The target was the UPF0122 protein DXB92_02580 from Ruminococcus.

Target sequence: MSKDLRFAMLLDCYGEFLTPHQYRLTELYYCADLSLSEIAEIVGITRQGVRDGIKRGEQILQEMEDKLQFAARFNALRENYSAIASTLQSIQTQTADQPQVQTACREAMEAVHHGLELL

Starting minibinder sequence: MNEDEDLRIIREKLGPEKFDHLMSFFRRRRRHRHFSRRSYRKALFLLAQATPKELQIVIDFVEKND

All structures and outcomes described here were computed, and none was checked by experiment.

Mutant 1, p.Ser39Asp + p.Leu47Gln, ranked far worse than the starting design. In binder helix 3, Ser39 had hydrogen-bonded to the backbone of target Asp12, and Leu47 had rested against target Phe70. The mutant could not be placed reliably on the target. A carboxylate near Asp12 and a polar amide beside an aromatic ring were both plausible liabilities, but their effects were not separated.

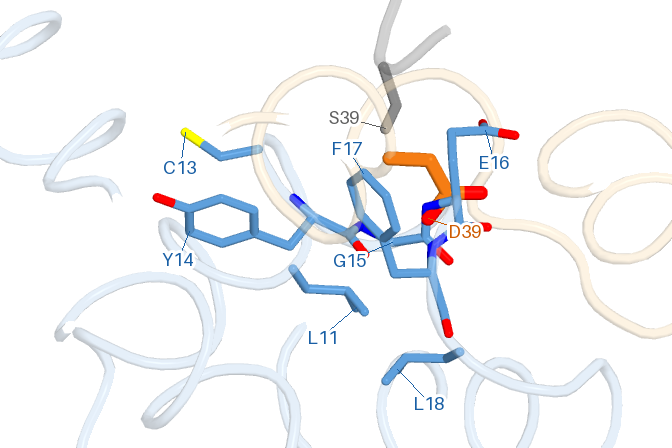
Close-up of p.Ser39Asp laid onto the earlier design's pose near target Leu11 and Cys13 to Leu18, with the old side chain gray, the new one orange and target residues blue. Here and below, any dashes link polar atoms that lie close in one sampled model; the text follows the consensus of the predictions, so the two can differ.

Mutant 2, p.Arg29Tyr, was a predicted loss. From binder helix 2, Arg29 had lain along target Leu18 and Thr19 and hydrogen-bonded to the Leu18 backbone. Tyrosine met target Thr19 and Pro20 without that bond, and binder Ser39, Lys42 and Phe45 also lost contacts. A rigid ring seemed a poor substitute for a long, flexible hydrogen-bond donor.

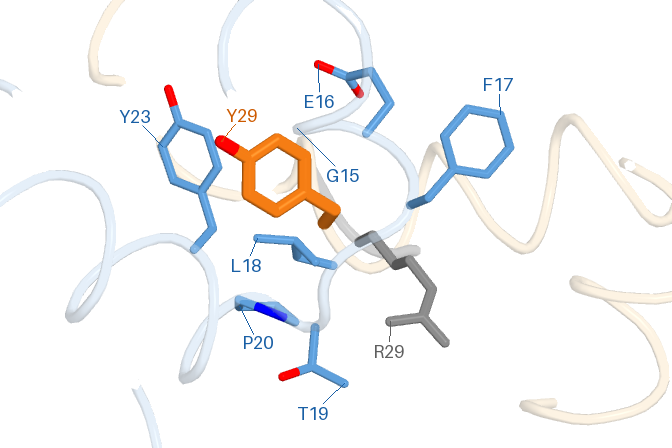
The p.Arg29Tyr site, with target Gly15 to Pro20 and Tyr23.

Mutant 3, p.Phe25Lys, left the ranking essentially unchanged. Phe25, in binder helix 2, had leaned on target Phe17, whereas lysine found no lasting partner. Binder Phe61 also lost Phe17, but binder Leu47 picked it up, so rearrangements elsewhere may have compensated. The starting design remained the running best.

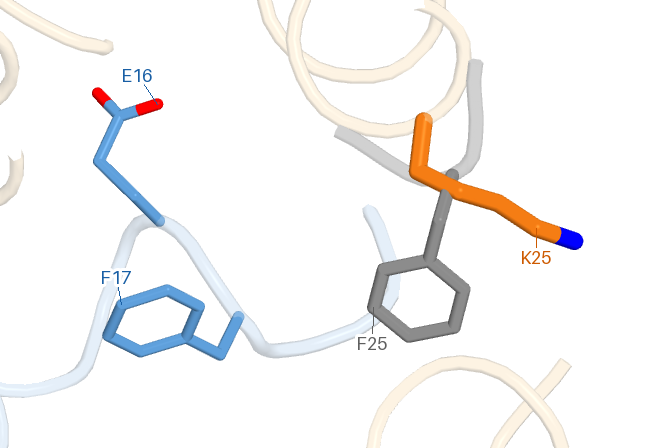
The p.Phe25Lys site beside target Glu16 and Phe17.

Mutant 4, p.Ala43Trp, was computed to be unfavorable. Ala43, in binder helix 3, had only grazed target Cys13 and Glu16. Tryptophan reached target Tyr14, Glu16, Phe17 and Phe70 and hydrogen-bonded to Glu16. However, the binder shifted, forming new contacts while its Phe26 lost target Glu16 and its Arg29 no longer lay along target Leu18 and Thr19. The indole was probably too large for the original arrangement.

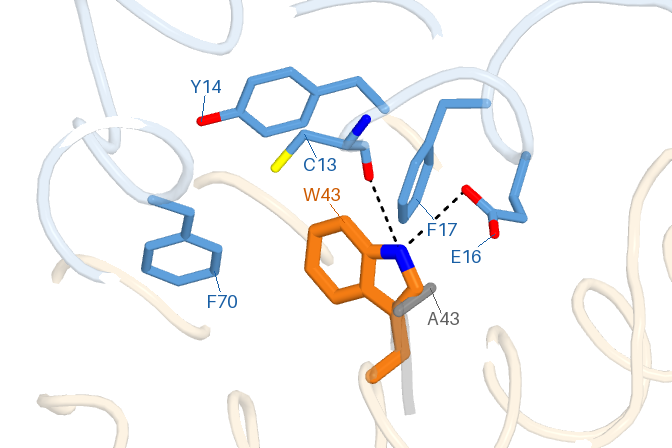
The p.Ala43Trp site among target Cys13, Tyr14, Glu16, Phe17 and Phe70.

Mutant 5, p.Arg38Glu, ranked level with the running best. Arg38, in binder helix 3, had formed a salt bridge with target Asp12 but also sat near the like charge of target Arg78. Glutamate engaged neither. Losing an attraction and a repulsion together may have cancelled out.

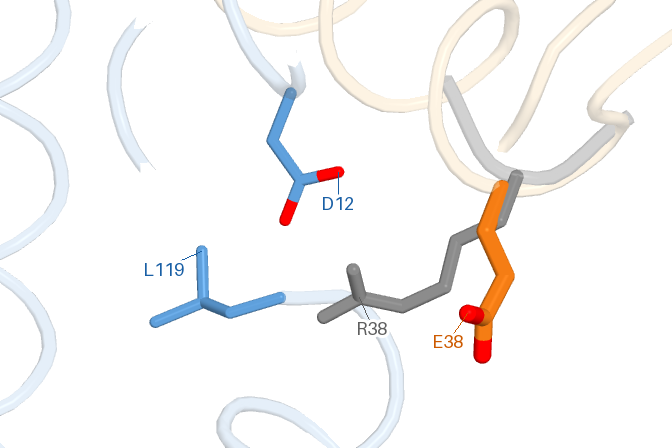
The p.Arg38Glu site, with target Asp12 and Leu119.

Mutant 6, p.Lys42His + p.Ile57Leu, ranked worse. Lys42, in binder helix 3, had contacted target Cys13 and Phe74 and formed a salt bridge with Asp12. Histidine kept Phe74 and hydrogen-bonded to the backbone of target Leu119, but gave up Asp12 and Cys13. In binder helix 4, leucine at position 57 retained target Leu68 and lost Lys67. The missing charge pair was a plausible cause, although either mutation could have contributed.

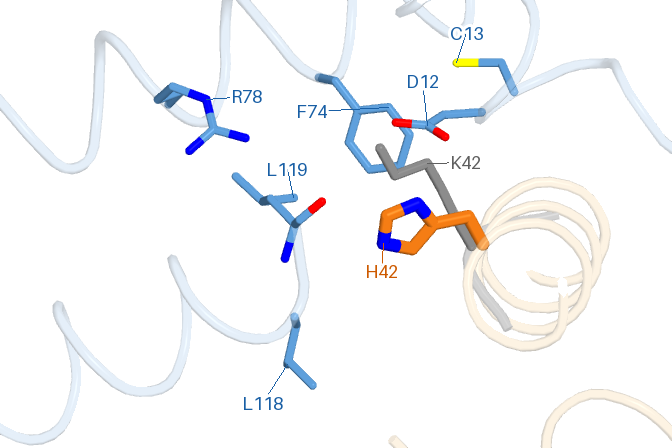
The p.Lys42His site, with target Asp12, Cys13, Phe74, Arg78, Leu118 and Leu119.

Mutant 7, p.Glu54Leu, gave a predicted loss. Glu54, in binder helix 4, had touched target Leu68 while forming a salt bridge with target Arg73. Leucine preserved only the Leu68 contact, and the bridge from binder Arg38 to target Asp12 also disappeared. The position appeared to benefit from a polar tip, which leucine could not supply.

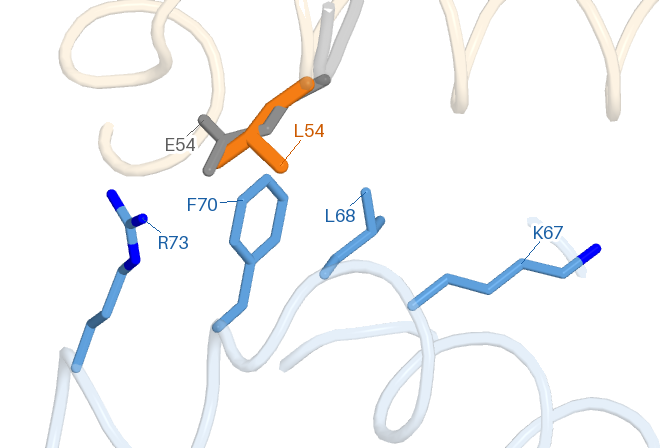
The p.Glu54Leu site beside target Lys67, Leu68, Phe70 and Arg73.

Mutant 8, p.Phe45Met, made no appreciable difference to the ranking. In binder helix 3, Phe45 had met target Leu119, whereas methionine turned to target Phe74, as did binder Leu46. The hydrogen bond from binder Ser39 was lost. One hydrophobic contact had apparently replaced another of similar value.

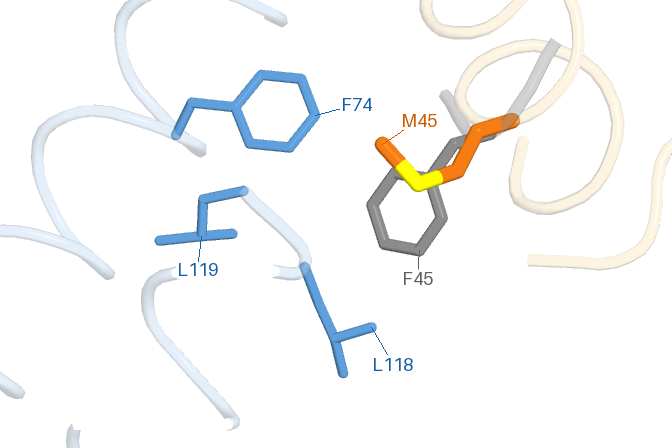
The p.Phe45Met site near target Phe74, Leu118 and Leu119.

Mutant 9, p.Glu12Ala, was computed to be neutral. Neither side chain at this position in binder helix 1 engaged the target persistently. The backbone hydrogen bond made by binder Arg29 and the salt bridge made by binder Arg38 both dropped out, suggesting that individual contacts could vary between models without moving the ranking.

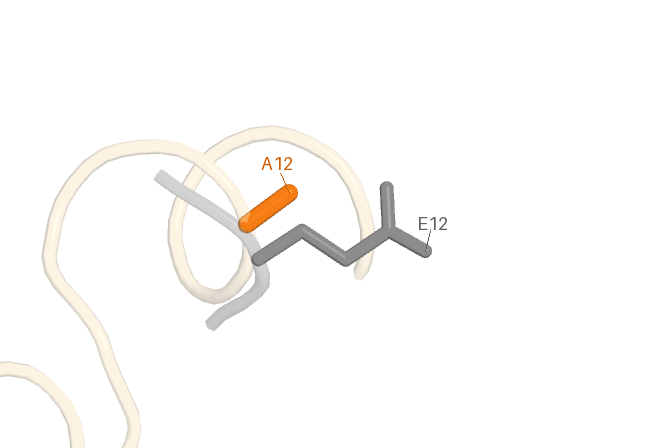
The p.Glu12Ala site on the binder, with no target residue close enough to be drawn.

Mutant 10, p.Glu54Trp, produced a large predicted loss. The contacts of binder Glu54 with target Leu68 and Arg73 gave way to a model with no dependable binding position. The cause could not be read from contacts, but a bulky ring may have fitted this site even less well than leucine.

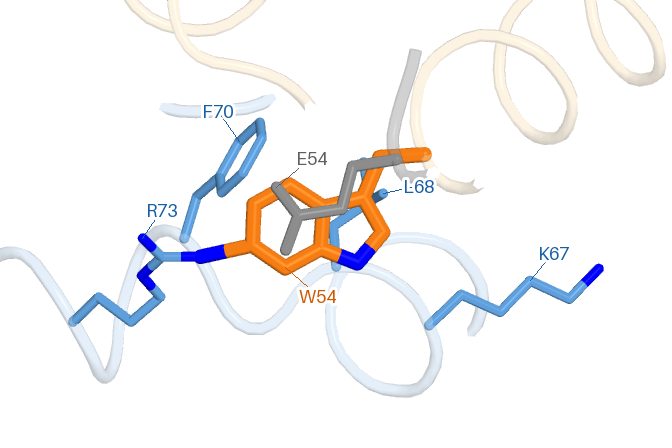
The p.Glu54Trp site, with target Lys67, Leu68, Phe70 and Arg73.

Mutant 11, p.Ser39Gly + p.Glu54Gln, ranked better and became the running best, carrying both mutations forward. Glycine gave up the hydrogen bond from binder Ser39 and only brushed target Asp12, which also lost its bridge to binder Arg38. Gln54 stayed against target Leu68 and exchanged the Arg73 salt bridge for a hydrogen bond to the Leu68 backbone. Its amide could donate to a backbone carbonyl, as a carboxylate could not. Neither mutation was tested alone, but the pair showed that a negative charge at binder position 54 was dispensable in this setting.

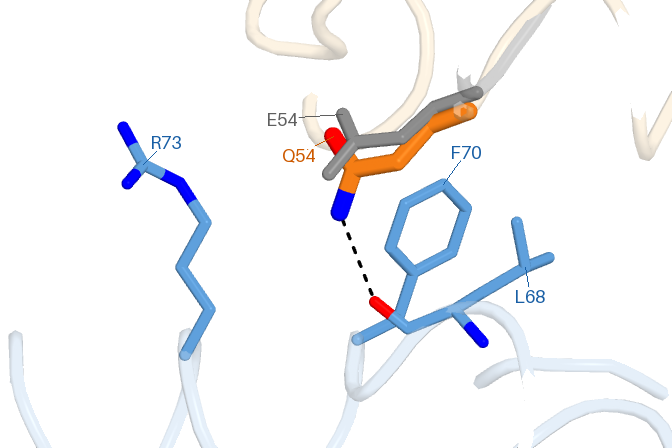
The p.Glu54Gln site beside target Leu68, Phe70 and Arg73.

Mutant 12, p.Arg29Lys, was computed to be strongly unfavorable. In the running best, binder Arg29 hydrogen-bonded to the backbone of target Phe17 and lay along Leu18 and Thr19. Lysine merely skimmed target Gly15, Glu16 and Leu18, and binder Arg30 and Tyr40 lost their packing against Glu16. Because the charge was preserved, the reach and hydrogen-bonding geometry of the guanidinium group were probably what mattered.

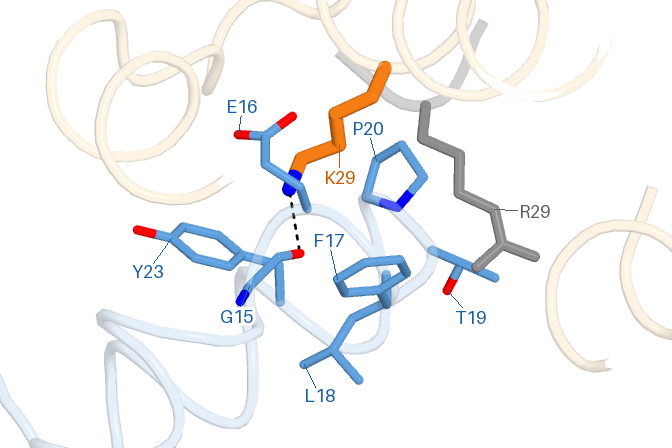
The p.Arg29Lys site along target Gly15 to Pro20 and Tyr23.

Mutant 13, p.Ser36Asn, was a predicted gain and was kept. Ser36, in the binder loop before helix 3, had made only glancing contact with target Glu16 and Tyr23. Asparagine hydrogen-bonded to target Asp12, although binder Leu46 lost target Cys13. The longer amide plausibly supplied a donor to an acidic residue that had lost partners in mutant 11.

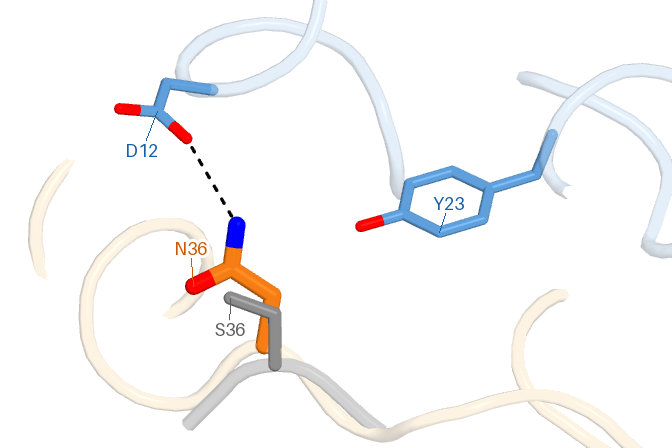
The p.Ser36Asn site, with target Asp12 and Tyr23.

Mutant 14, p.His34Asn, ranked worse than the new running best. His34, in the same binder loop, had lightly touched target Tyr23 and Glu27, and asparagine stayed near only Tyr23. The imidazole may have been better placed to reach Glu27, but such faint contacts did not clearly explain the result.

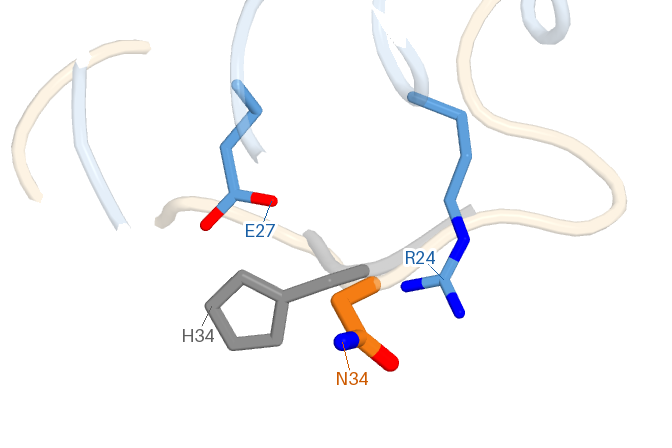
The p.His34Asn site near target Arg24 and Glu27.

Mutant 15, p.Phe25His + p.Ala43Leu, ranked about the same as the running best and was not kept. Histidine at binder position 25 lost target Phe17 and only skirted Glu16. Leu43 replaced the marginal contact of alanine with target Cys13 by fitting against Glu16, Phe17 and Phe70, while binder Lys42 packed less closely with target Asp12. The mutations could have been individually neutral or could have offset each other.

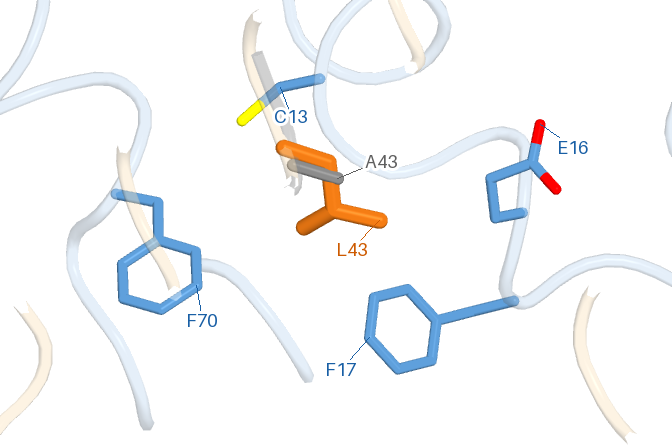
The p.Ala43Leu site among target Cys13, Glu16, Phe17 and Phe70.

Mutant 16, p.Phe25Tyr, was computed to be unfavorable. Tyrosine preserved the contact of binder Phe25 with target Phe17 and added a hydrogen bond to that residue's backbone. The contacts therefore did not account for the loss, particularly as lysine had earlier been tolerated here.

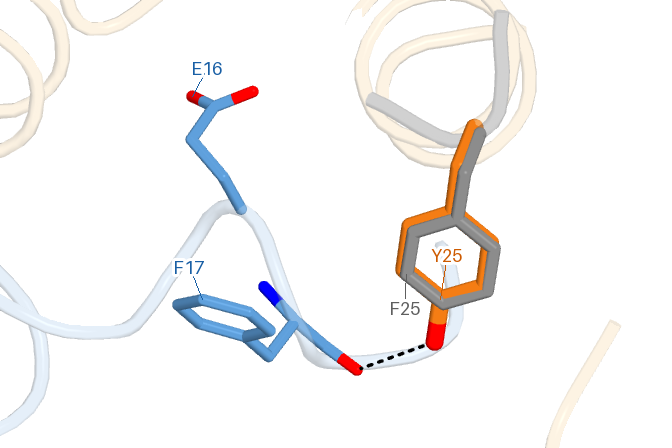
The p.Phe25Tyr site next to target Glu16 and Phe17.

Mutant 17, p.Phe25Lys + p.Phe61Trp, ranked far worse. Binder Lys25 again lost hold of target Phe17. In binder helix 4, Trp61 met the same target residues as Phe61, namely Phe17, Ile60 and Met64. Elsewhere, binder His32 gained target Pro20, but binder Arg29 slipped off target Leu18 and Thr19, and binder Arg30 lost its salt bridge with target Glu16. The earlier neutrality of p.Phe25Lys cast suspicion on the larger ring at position 61, although that comparison came from a different background.

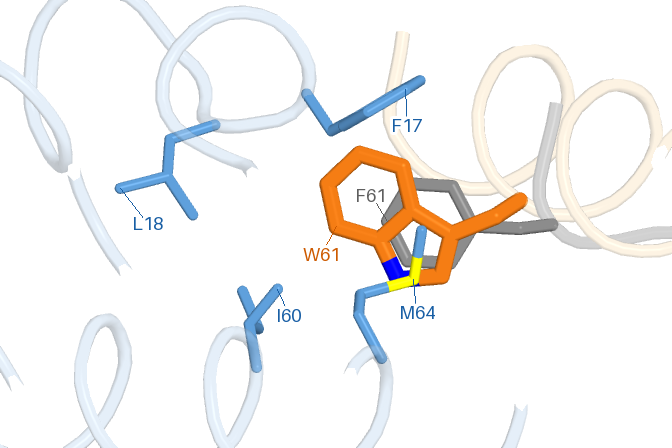
The p.Phe61Trp site, with target Phe17, Leu18, Ile60 and Met64.

Mutant 18, p.Arg29Leu + p.Gln49Tyr, brought a large predicted loss. Binder Leu29 lay against target Phe17, Leu18 and Thr19 but could not reproduce the backbone hydrogen bond of arginine. In binder helix 3, Gln49 had been just within reach of target Arg73, and Tyr49 hydrogen-bonded to it through its own backbone. The bond from binder Asn36 to target Asp12 vanished, as did the contacts of binder Phe45 and Leu47 with target Leu77 and Phe70, respectively. The result agreed with the other Arg29 replacements, though a contribution from Tyr49 could not be excluded.

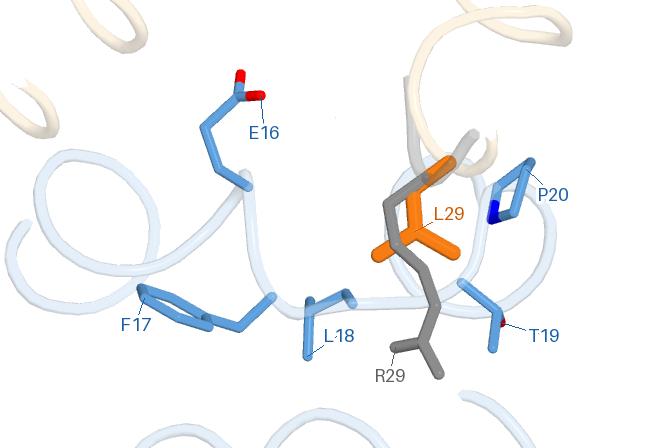
The p.Arg29Leu site along target Glu16 to Pro20.

Mutant 19, p.Ala43Leu alone, ranked better and became the running best. Where binder Ala43 had scarcely reached target Cys13, leucine settled against Glu16, Phe17 and Phe70, and binder Lys42 again eased away from target Asp12. A medium-sized hydrophobic side chain apparently filled this space without the displacement seen with tryptophan. By comparison, p.Phe25His had probably cancelled this benefit in mutant 15.

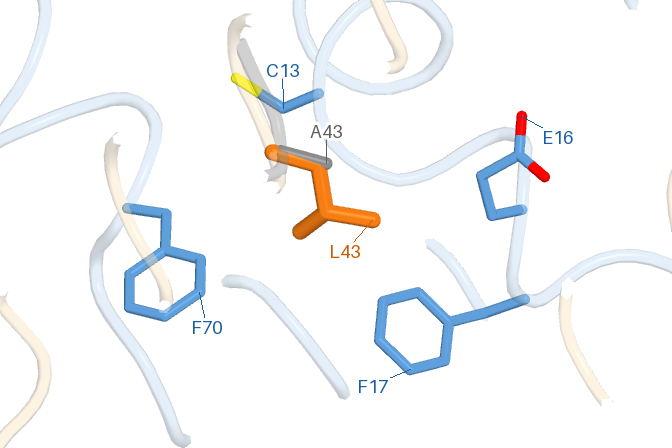
The p.Ala43Leu site, with target Cys13, Glu16, Phe17 and Phe70.

The best design overall was mutant 19, which carried p.Ser36Asn + p.Ser39Gly + p.Ala43Leu + p.Glu54Gln. It ranked far better than the starting design, and its interface was predicted with confidence.

Final sequence: MNEDEDLRIIREKLGPEKFDHLMSFFRRRRRHRHFNRRGYRKLLFLLAQATPKQLQIVIDFVEKND

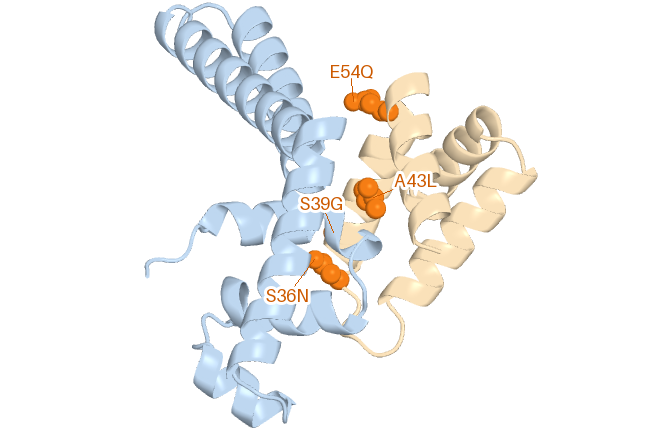
The whole final complex, with the target pale blue, the binder pale orange and the side chains that differed from the start shown as orange spheres.

Taken together, the predictions favored hydrophobic side chains of matched size over the target's nonpolar surface. Binder Phe26, Leu43, Val58 and Phe61 surrounded target Phe17, and Phe61 also reached Ile60 and Met64. Binder Leu43, Leu46, Leu47 and Ala50 covered target Phe70, while binder Ile57 and Val58 met target Leu68. Leucine was the preferred residue among those tried at position 43, and position 45 accepted phenylalanine or methionine.

Around that core, the predictions favored well-placed hydrogen-bond donors. These included binder Arg29 against the target backbone at Phe17 and Leu18, binder Asn36 at target Asp12, and binder His34, which hydrogen-bonded to target Glu27 in the final model. Binder Gln54, favored together with Gly39, bonded to the backbone of target Leu68. The target's acidic residues were matched by positive charges, with binder Lys42 at Asp12 and binder Arg30 and Arg33 at Glu16. Binder positions 12 and 38 tolerated the substitutions tried.

The predictions disfavored replacing binder Arg29, even with lysine, and placing leucine at position 54, tyrosine at 25 or asparagine at 34. They also disfavored tryptophan at binder positions 43 and 54 and, less certainly, at 61, so added bulk and extra contacts were no guarantee of a better predicted interface.